# Mutations at an antibody interface with a TfoX-domain protein

The surface covered by the binder combined a helical patch, an acidic turn between strands, and a loop rich in aromatic residues and arginine. It belonged to a TfoX N-terminal domain-containing protein from Rhodospirillales, possibly represented here by a single domain. All structures and binding effects came from computational prediction, not laboratory measurement.

Target sequence: MLPSSFVGHVLDLLRPLGGVSARRMFGGYGLYKDGLMFALIAEDILYFKADTATEPSFRSAGMHPFTYRRRGRRTPVVMSYWEASPELFDDAEAMARWAARALDAAGRARKSGPTRPKPAPQNF

Starting antibody Fv: VH: QVQLKESGPGILQPSQTLSLTCSFSGFSLGLLNTRESWIRQPSGKGLEWLAHIDFSNEKSYNPSLKSRLKISKDTSNNQVFLKITSVDTADTATYYCVQYPYDYWGQGTSVTVSS VL: DIVLTQSPGSLAVSLGQRATISCRASESVEEGFISKLHWYQQKPGQPPKLLIYRGFLLASGIPDRFSGSGSRTDFTLTINPVEADDVATYYCQQRNELPITFGAGTKLEIK

The predicted pose of the binder on its target:
């Protein structure tokens, strides 16, 4: 399976992080570094992993979390991945900072789930 | 603030080539994975997608008009172009440029092909 | 091509009541759990304005009296309550496959 042109573009922008790869998922792609899913792409929009420490920054910038609805379920799934502002694509330094924050949030999520395993999302 | 503005000839004759320009401001072409698209609407009728061009300069056309359509992009001037060859009265419409996935629309430009 | 069939072609609804508009696709417009089906509002002399994207999500600045539901091939736009400002033509659009296609539109009037 070949990634979309946007997935390739995002991987190019994130090259300074090193070791970033994309994996096809239902409805999009997951972005990984060192086995951690720190971002996803759906409908050509990039989303970064967030947590309680970083979500306020996304919200104040008017960004929204990735949301989808499973078949037969009334309540939508709201994921902890938030839109990367389009302006970040014009600012390589800011893009790198936000990607690094996403990696940190993904790392914290893995460490802070002691009662249950926290597998990377496989479907959206 | 992102703005798209279409421009075109307003009126032209059958058999001529329609040339349309979409100018972007507040947004730099070539830096985001977007698809710059053309959609038209005859007066009082529905919407018809014509073409798009993406970040990689890959082009897609509506098959019903493909032989008459040419889309192109000039990233240095922040513009996208559409040409429609051999126009006739059926090409009379309002033409919109649209940018996906962000769903930015221009105001549209009216084109009349006079009989 | 994916054909989108809207119904009704027009409707008249009293202020404060519910309006329901249907869009049926000839093939599924979903990839995974993502519906690539969108709803637009268009008033005379204006470009279409996005209301609902990916089947059920409100576009920025759209009031929550607009809602979307459905999946795969059958989608619904609901306006509840209908207000005078809602007089417009409504279109569904799919972006699951090229060519991008639209429904023929539904005209909403106040009776």
């Amino acid at each position: 399976m070949l990634p979309s042109s946007f997935v390739g573009h995002v991987l190019d922008l994130l090259r300074p992080l090193g070791g970033v790869s994309a994996r096809r998922m239902f409805g999009g792609y997951g972005l990984y570094k060192d086995g951690l899913m720190f971002a996803l792409i759906a409908e050509d929009i990039l989303y970064f992993k967030a947590d309680t420490a970083t979500e306020p920054s996304f919200r104040s910038a008017g960004m929204h979390p990735f949301t989808y609805r499973r078949r037969g379920r009334r309540t939508p799934v709201v994921m902890s991945y938030w839109e990367a502002s389009p302006e970040l694509f014009d600012d390589a330094e800011a893009m790198a900072r936000w990607a690094a924050r996403a990696l940190d949030a993904a790392g914290r999520a893995r460490k802070s789930g002691p009662t249950r395993p926290k597998p990377a999302p496989q479907n959206f | 603030q992102v703005q798209l503005k279409e421009s075109g000839p307003g009126i032209l004759q059958p058999s001529q080539t329609l040339s349309l320009t979409c100018s972007f401001s507040g947004f730099s072409l070539g830096l985001l994975n977007t698809r710059e698209s053309w959609i038209r609407q005859p007066s009082g009728k529905g919407l018809e997608w014509l073409a798009h061009i993406d970040f990689s300069n890959e082009k897609s056309y509506n098959p019903s008009l493909k032989s008459r359509l040419k889309i192109s992009k000039d990233t240095s001037n922040n513009q996208v172009f559409l040409k429609i060859t051999s126009v006739d009265t059926a090409d009379t419409a309002t033409y919109y440029c649209v940018q996906y996935p962000y769903d930015y629309w221009g105001q549209g430009t009216s084109v009349t092909v006079s009989s | 091509d994916i054909v989108l069939t809207q119904s009704p072609g027009s409707l008249a609804v009293s202020l404060g009541q519910r309006a329901t508009i249907s869009c049926r696709a000839s093939e599924s417009v979903e990839e995974g759990f993502i519906s690539k089906l969108h709803w637009y509002q268009q008033k005379p002399g204006q470009p279409p304005k996005l209301l609902i994207y990916r089947g059920f999500l409100l576009a920025s600045g759209i009031p929550d009296r607009f809602s979307g539901s459905g999946s795969r091939t059958d989608f619904t736009l609901t306006i509840n309550p209908v207000e005078a400002d809602d007089v417009a033509t409504y279109y569904c659009q799919q972006r699951n496959e090229l060519p991008i296609t639209f429904g023929a539109g539904t005209k909403l009037e106040i009776k």

Numbering ran sequentially along each chain. Binder residues are labelled heavy or light, and unlabelled residues belong to the target. Each round tested a mutation against the parent, the best design up to that point.

## 1. Light K36N

In the presence of light K36N, predicted binding was greatly diminished. Light Lys36, in CDR-L1, had packed against Glu43 and formed a salt bridge with it. The variant had no reliable pose, plausibly because a short, neutral asparagine could not replace that pairing.

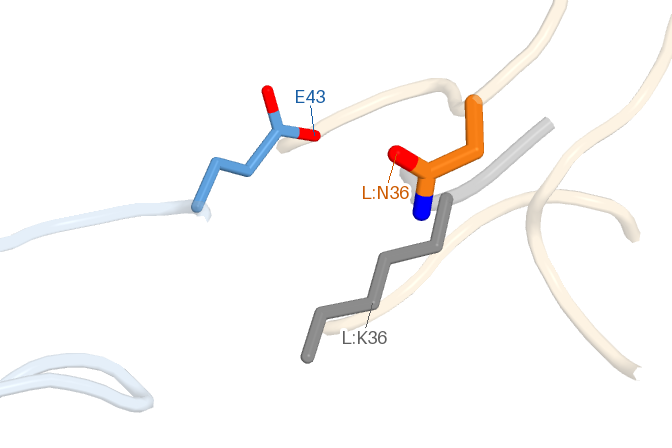
Light K36N beside Glu43, with the old side chain gray, the new one orange and target residues blue. Throughout, dashed lines are the polar contacts of just the one model drawn; only those that persist from model to model count as bonds in the text.

## 2. Light F56N

Modelling light F56N suggested far poorer binding. The ring of light Phe56, in CDR-L2, had rested on Thr67, Tyr68, Arg69 and Pro76. A small amide probably could not cover this stretch of loop, and the variant could not be placed with confidence.

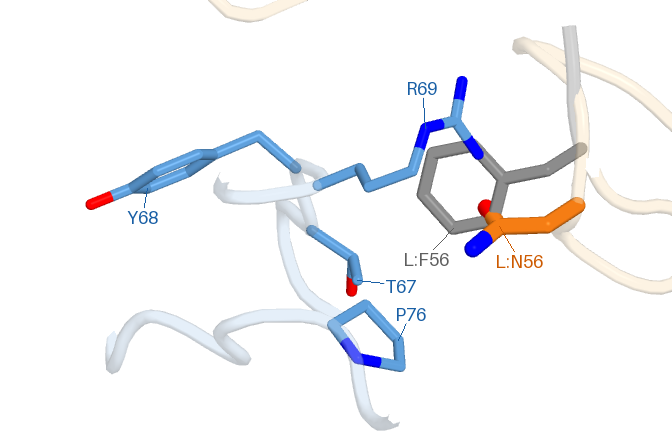
Light F56N with Thr67, Tyr68, Arg69 and Pro76.

## 3. Light L57I

The light L57I variant was predicted to bind much worse. Light Leu57, also in CDR-L2, had packed on Thr67. Isoleucine branches closer to the backbone and may have fitted badly, but no dependable pose emerged, and the original contact hardly explained so large a loss.

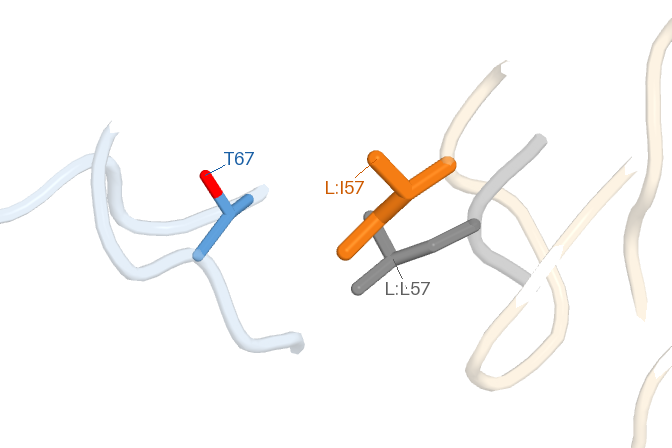
Light L57I beside Thr67.

## 4. Light I34M

Light I34M, compared with the parent, produced roughly equivalent predicted binding and was not retained. Methionine packed on Glu43 and Phe66, as isoleucine had, suggesting some latitude at this CDR-L1 position. Elsewhere, heavy Asn33 gained Phe89, while the hydrogen bonds from heavy Leu31 to His9 and heavy Asn33 to Asp44 disappeared, along with the light Lys36 salt bridge.

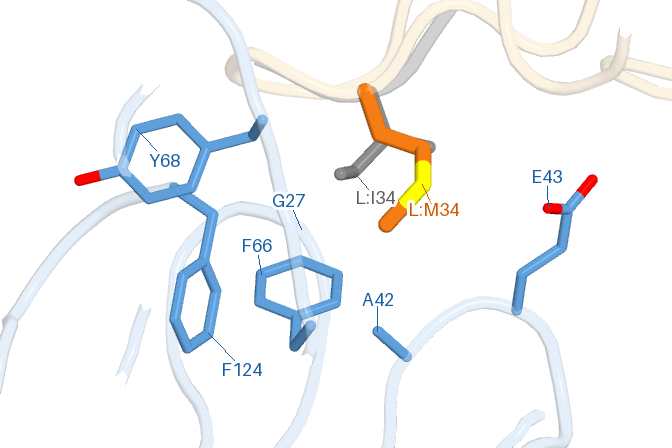
Light I34M among Gly27, Ala42, Glu43, Phe66, Tyr68 and Phe124.

## 5. Heavy P101W

When heavy P101W was made, predicted binding went down. Heavy Pro101, in CDR-H3, had packed against Asp44 and Ile45. Tryptophan gave no trustworthy pose, perhaps because it crowded the site or removed proline's restraint on the backbone.

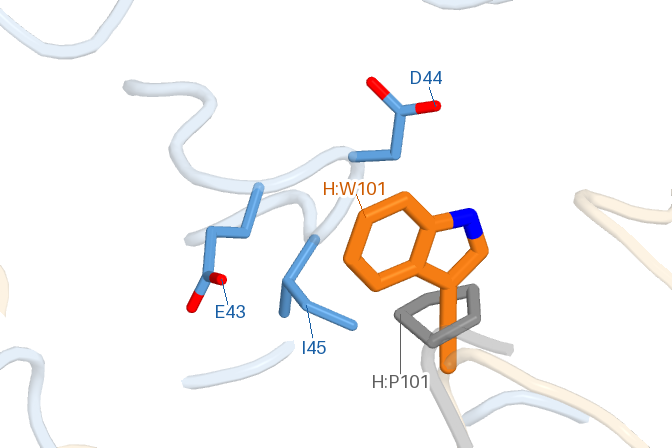
Heavy P101W with Glu43, Asp44 and Ile45.

## 6. Heavy L31Y

For heavy L31Y, the computed binding was stronger than the parent's, and the variant became the new parent. In CDR-H1, leucine had packed on Asp90 and made a backbone hydrogen bond to His9. Tyrosine lacked that bond here but touched both Phe89 and Asp90, so its broader ring may have suited the helical patch. The gain came despite lost contacts of heavy Leu32 with Pro86, heavy Asn33 with Asp44, and light Arg54 with Glu43.

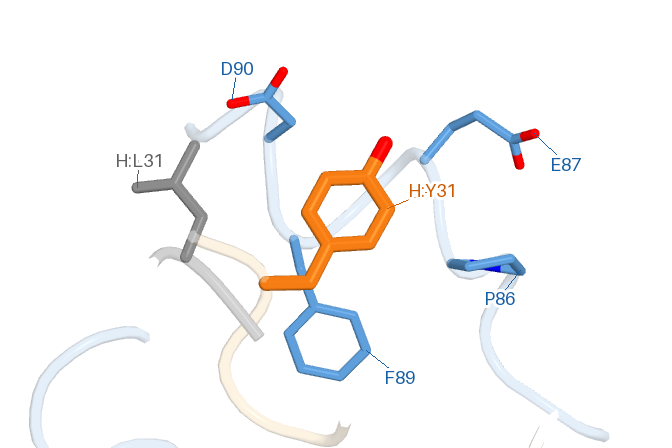
Heavy L31Y with Pro86, Glu87, Phe89 and Asp90.

## 7. Heavy P101K

With heavy P101K present, predicted binding was severely diminished. Proline had packed on Ile45 in the parent, whereas lysine yielded no settled pose despite the acidic residues nearby. Together with the tryptophan result, this suggested a need for a compact, rigid residue.

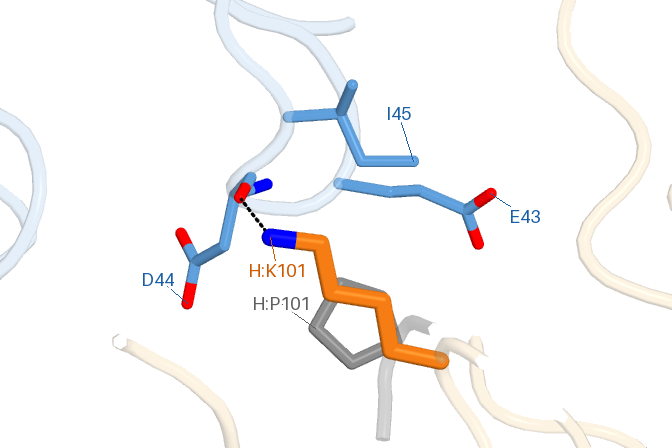
Heavy P101K with Glu43, Asp44 and Ile45.

## 8. Light F56Y

Evaluation of light F56Y suggested much poorer binding. Tyrosine kept the packing on Tyr68, Arg69 and Pro76 and hydrogen-bonded to the Arg69 backbone, but lost Thr67. Light Glu31 also gained a salt bridge with Arg24, and light Arg54 regained Glu43. The hydroxyl may have displaced the ring, although these contacts did not account for the size of the loss.

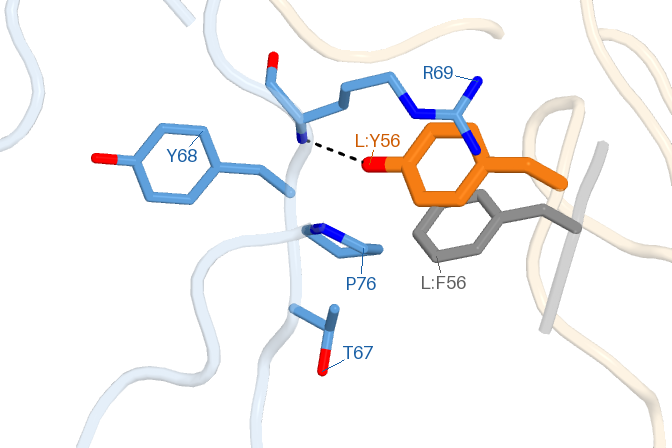
Light F56Y with Thr67, Tyr68, Arg69 and Pro76.

## 9. Light F56I

The light F56I variant was expected to bind far worse. No convincing pose replaced the ring's packing on Thr67 to Arg69 and Pro76. Isoleucine is nonpolar but smaller and branched, so hydrophobicity alone seemed insufficient.

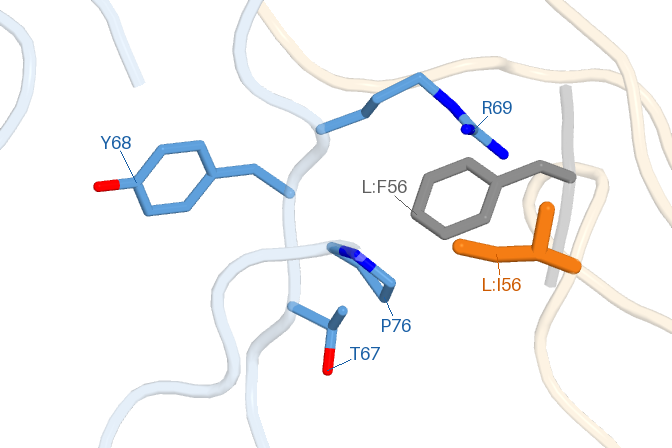
Light F56I with Thr67, Tyr68, Arg69 and Pro76.

## 10. Light F56R

Relative to the parent, light F56R produced much looser predicted binding. Its pose was uncertain. Arginine exchanged the ring for a flexible, positive side chain, probably a poor match for a loop already carrying Arg69, Arg70 and Arg71.

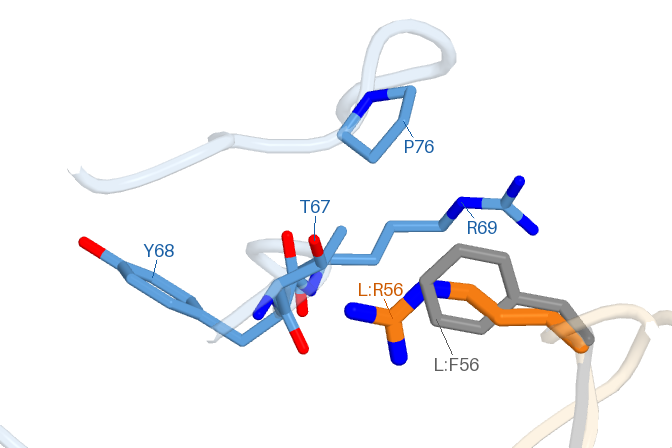
Light F56R, laid onto the earlier design's pose, with Thr67, Tyr68, Arg69 and Pro76.

## 11. Light F56L

On making light F56L, predicted binding fell steeply. Leucine, often a mild replacement for phenylalanine, gave no reliable placement against the loop. Taken together, the substitutions here implied that the site favored a flat aromatic ring without a polar tip.

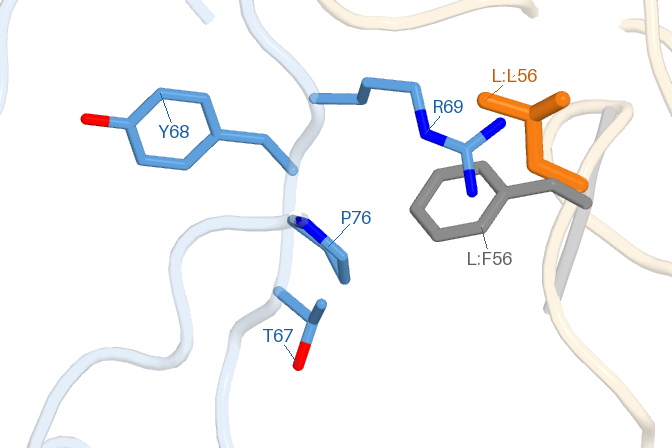
Light F56L, laid onto the earlier design's pose, with Thr67, Tyr68, Arg69 and Pro76.

## 12. Heavy L32R

Binding of the heavy L32R variant was computed to be stronger than the parent's, and the mutation was carried forward. In the parent's CDR-H1, leucine had packed on Phe6, His9 and Phe89. Arginine instead lay against Pro86, Phe89 and Asp90 and formed a salt bridge with Asp90, which heavy Tyr31 ceased to touch. Its long side chain apparently combined packing with a complementary charge.

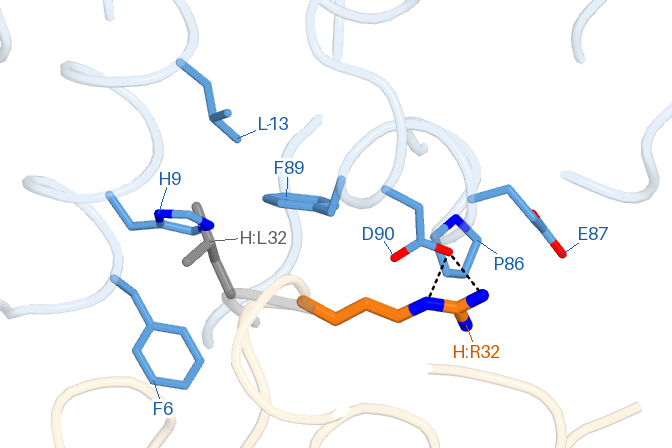
Heavy L32R among Phe6, His9, Leu13, Pro86, Glu87, Phe89 and Asp90.

## 13. Heavy Y102L

In the presence of heavy Y102L, modelled binding was sharply diminished. Heavy Tyr102, in CDR-H3, had packed on Pro86, which leucine only grazed, and heavy Pro101 lost contact with Asp44. Aromatic rings stack well on proline, and leucine probably lacked the necessary reach and flat face.

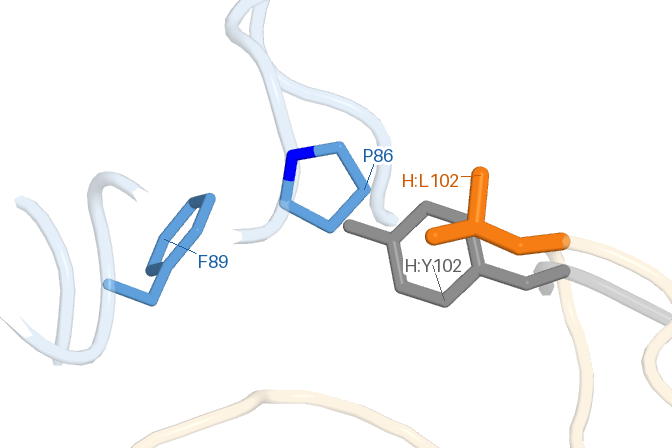
Heavy Y102L beside Pro86 and Phe89.

## 14. Heavy N33L

Modelling heavy N33L suggested better binding, and this variant became the parent. Asparagine, in CDR-H1, had packed on Phe6 and His9 and hydrogen-bonded to the Phe6 backbone. Leucine gave up that bond, kept the packing and added Phe89. The heavy Tyr31 backbone bond to His9, present in the parent's model, was also lost. Nonpolar packing among these rings seemed to outweigh the hydrogen bonds.

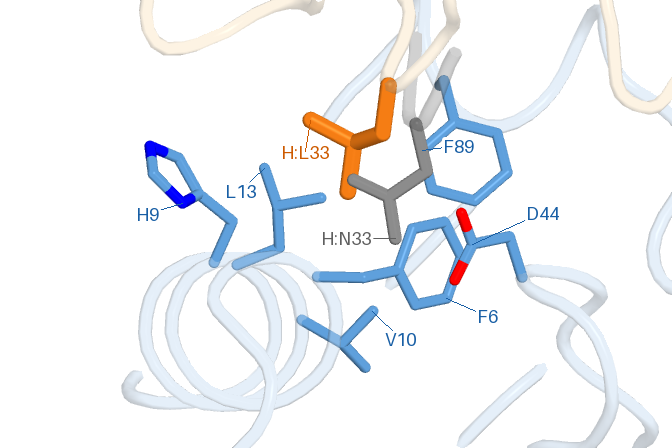
Heavy N33L among Phe6, His9, Val10, Leu13, Asp44 and Phe89.

## 15. Light E30D

The light E30D variant was predicted to bind about as well as the parent and was not adopted. Light Glu30, in CDR-L1, had paired with Arg71 in the starting design, but by this round neither glutamate nor aspartate touched the target consistently. Shortening it therefore probably mattered little.

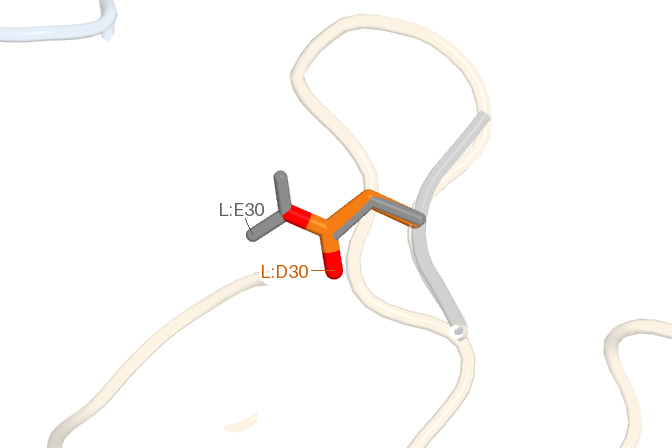
Light E30D, with no target residue close enough to be drawn.

## 16. Heavy R32N

Heavy R32N, set against the parent, produced looser predicted binding, so arginine stayed. Asparagine hydrogen-bonded to Asp90 but lost the salt bridge and the packing on Pro86, while heavy Tyr102 lost Ile45. A short, neutral partner for Asp90 seemed unable to replace arginine's charge and length.

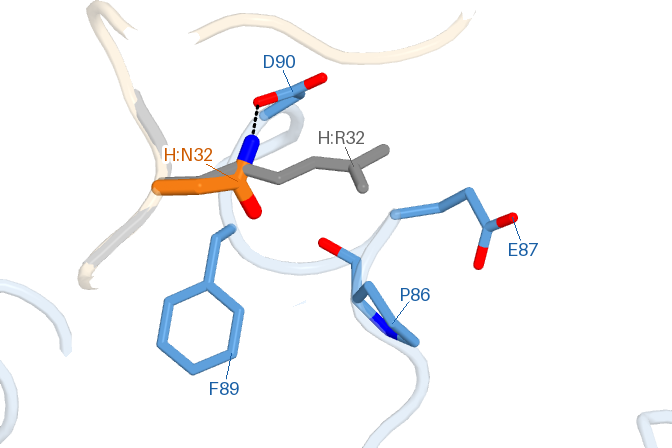
Heavy R32N with Pro86, Glu87, Phe89 and Asp90.

## 17. Light R54M

When light R54M was introduced, predicted binding dropped greatly. Methionine preserved this CDR-L2 position's packing on Glu43 but not its hydrogen bond to Tyr47. Heavy Arg32 gained packing on Asp90 and light Ile34 on Gly27, while heavy Tyr102 lost Ile45 and light Arg72 no longer lay near the like-charged Arg71. The likeliest cost was losing a hydrogen-bond donor and a positive charge beside the acidic turn.

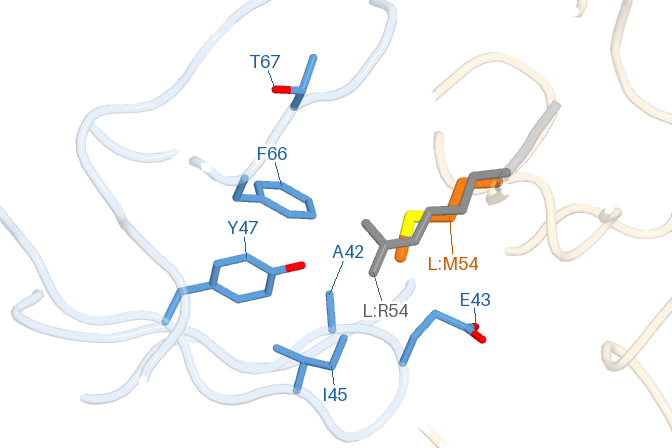
Light R54M among Ala42, Glu43, Ile45, Tyr47, Phe66 and Thr67.

## What the target favored

The best design carried heavy L31Y, L32R and N33L, all in CDR-H1. It had a confidently modelled interface and was predicted to bind far better than the starting design.

Final sequence: VH: QVQLKESGPGILQPSQTLSLTCSFSGFSLGYRLTRESWIRQPSGKGLEWLAHIDFSNEKSYNPSLKSRLKISKDTSNNQVFLKITSVDTADTATYYCVQYPYDYWGQGTSVTVSS VL: DIVLTQSPGSLAVSLGQRATISCRASESVEEGFISKLHWYQQKPGQPPKLLIYRGFLLASGIPDRFSGSGSRTDFTLTINPVEADDVATYYCQQRNELPITFGAGTKLEIK

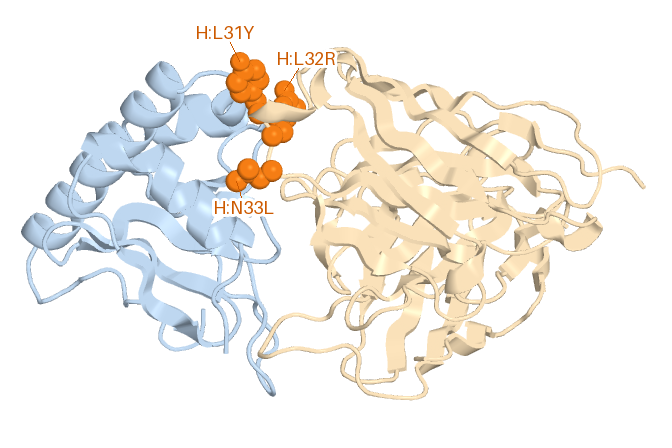
The final complex, with the target pale blue, the binder pale orange and the side chains that differ from the start as orange spheres.

On the helical patch, the predictions favored an aromatic heavy Tyr31 beside Asp90, a long, positive heavy Arg32 pairing with Asp90, and a nonpolar heavy Leu33 against Phe6, His9 and Phe89. They also favored the ring of heavy Tyr102 on Pro86 and a compact heavy Pro101 against Asp44 and Ile45.

Around the acidic turn, they favored positive side chains: light Lys36 paired with Glu43, and light Arg54 bonded to Tyr47. Along the loop, they preferred phenylalanine at light 56 and leucine at light 57. Heavy Arg35, paired with Asp44, and heavy Phe55 and light Phe33, packed on the helical patch and loop respectively, also lay in the interface but were never varied.

Light positions 30 and 34 tolerated conservative changes without predicted gain. The predictions argued against neutralizing the tested positive residues, enlarging heavy Pro101, exchanging the rings at heavy 102 or light 56 for aliphatic side chains, or assuming that close relatives, such as tyrosine for light Phe56 or isoleucine for light Leu57, would fit equally well.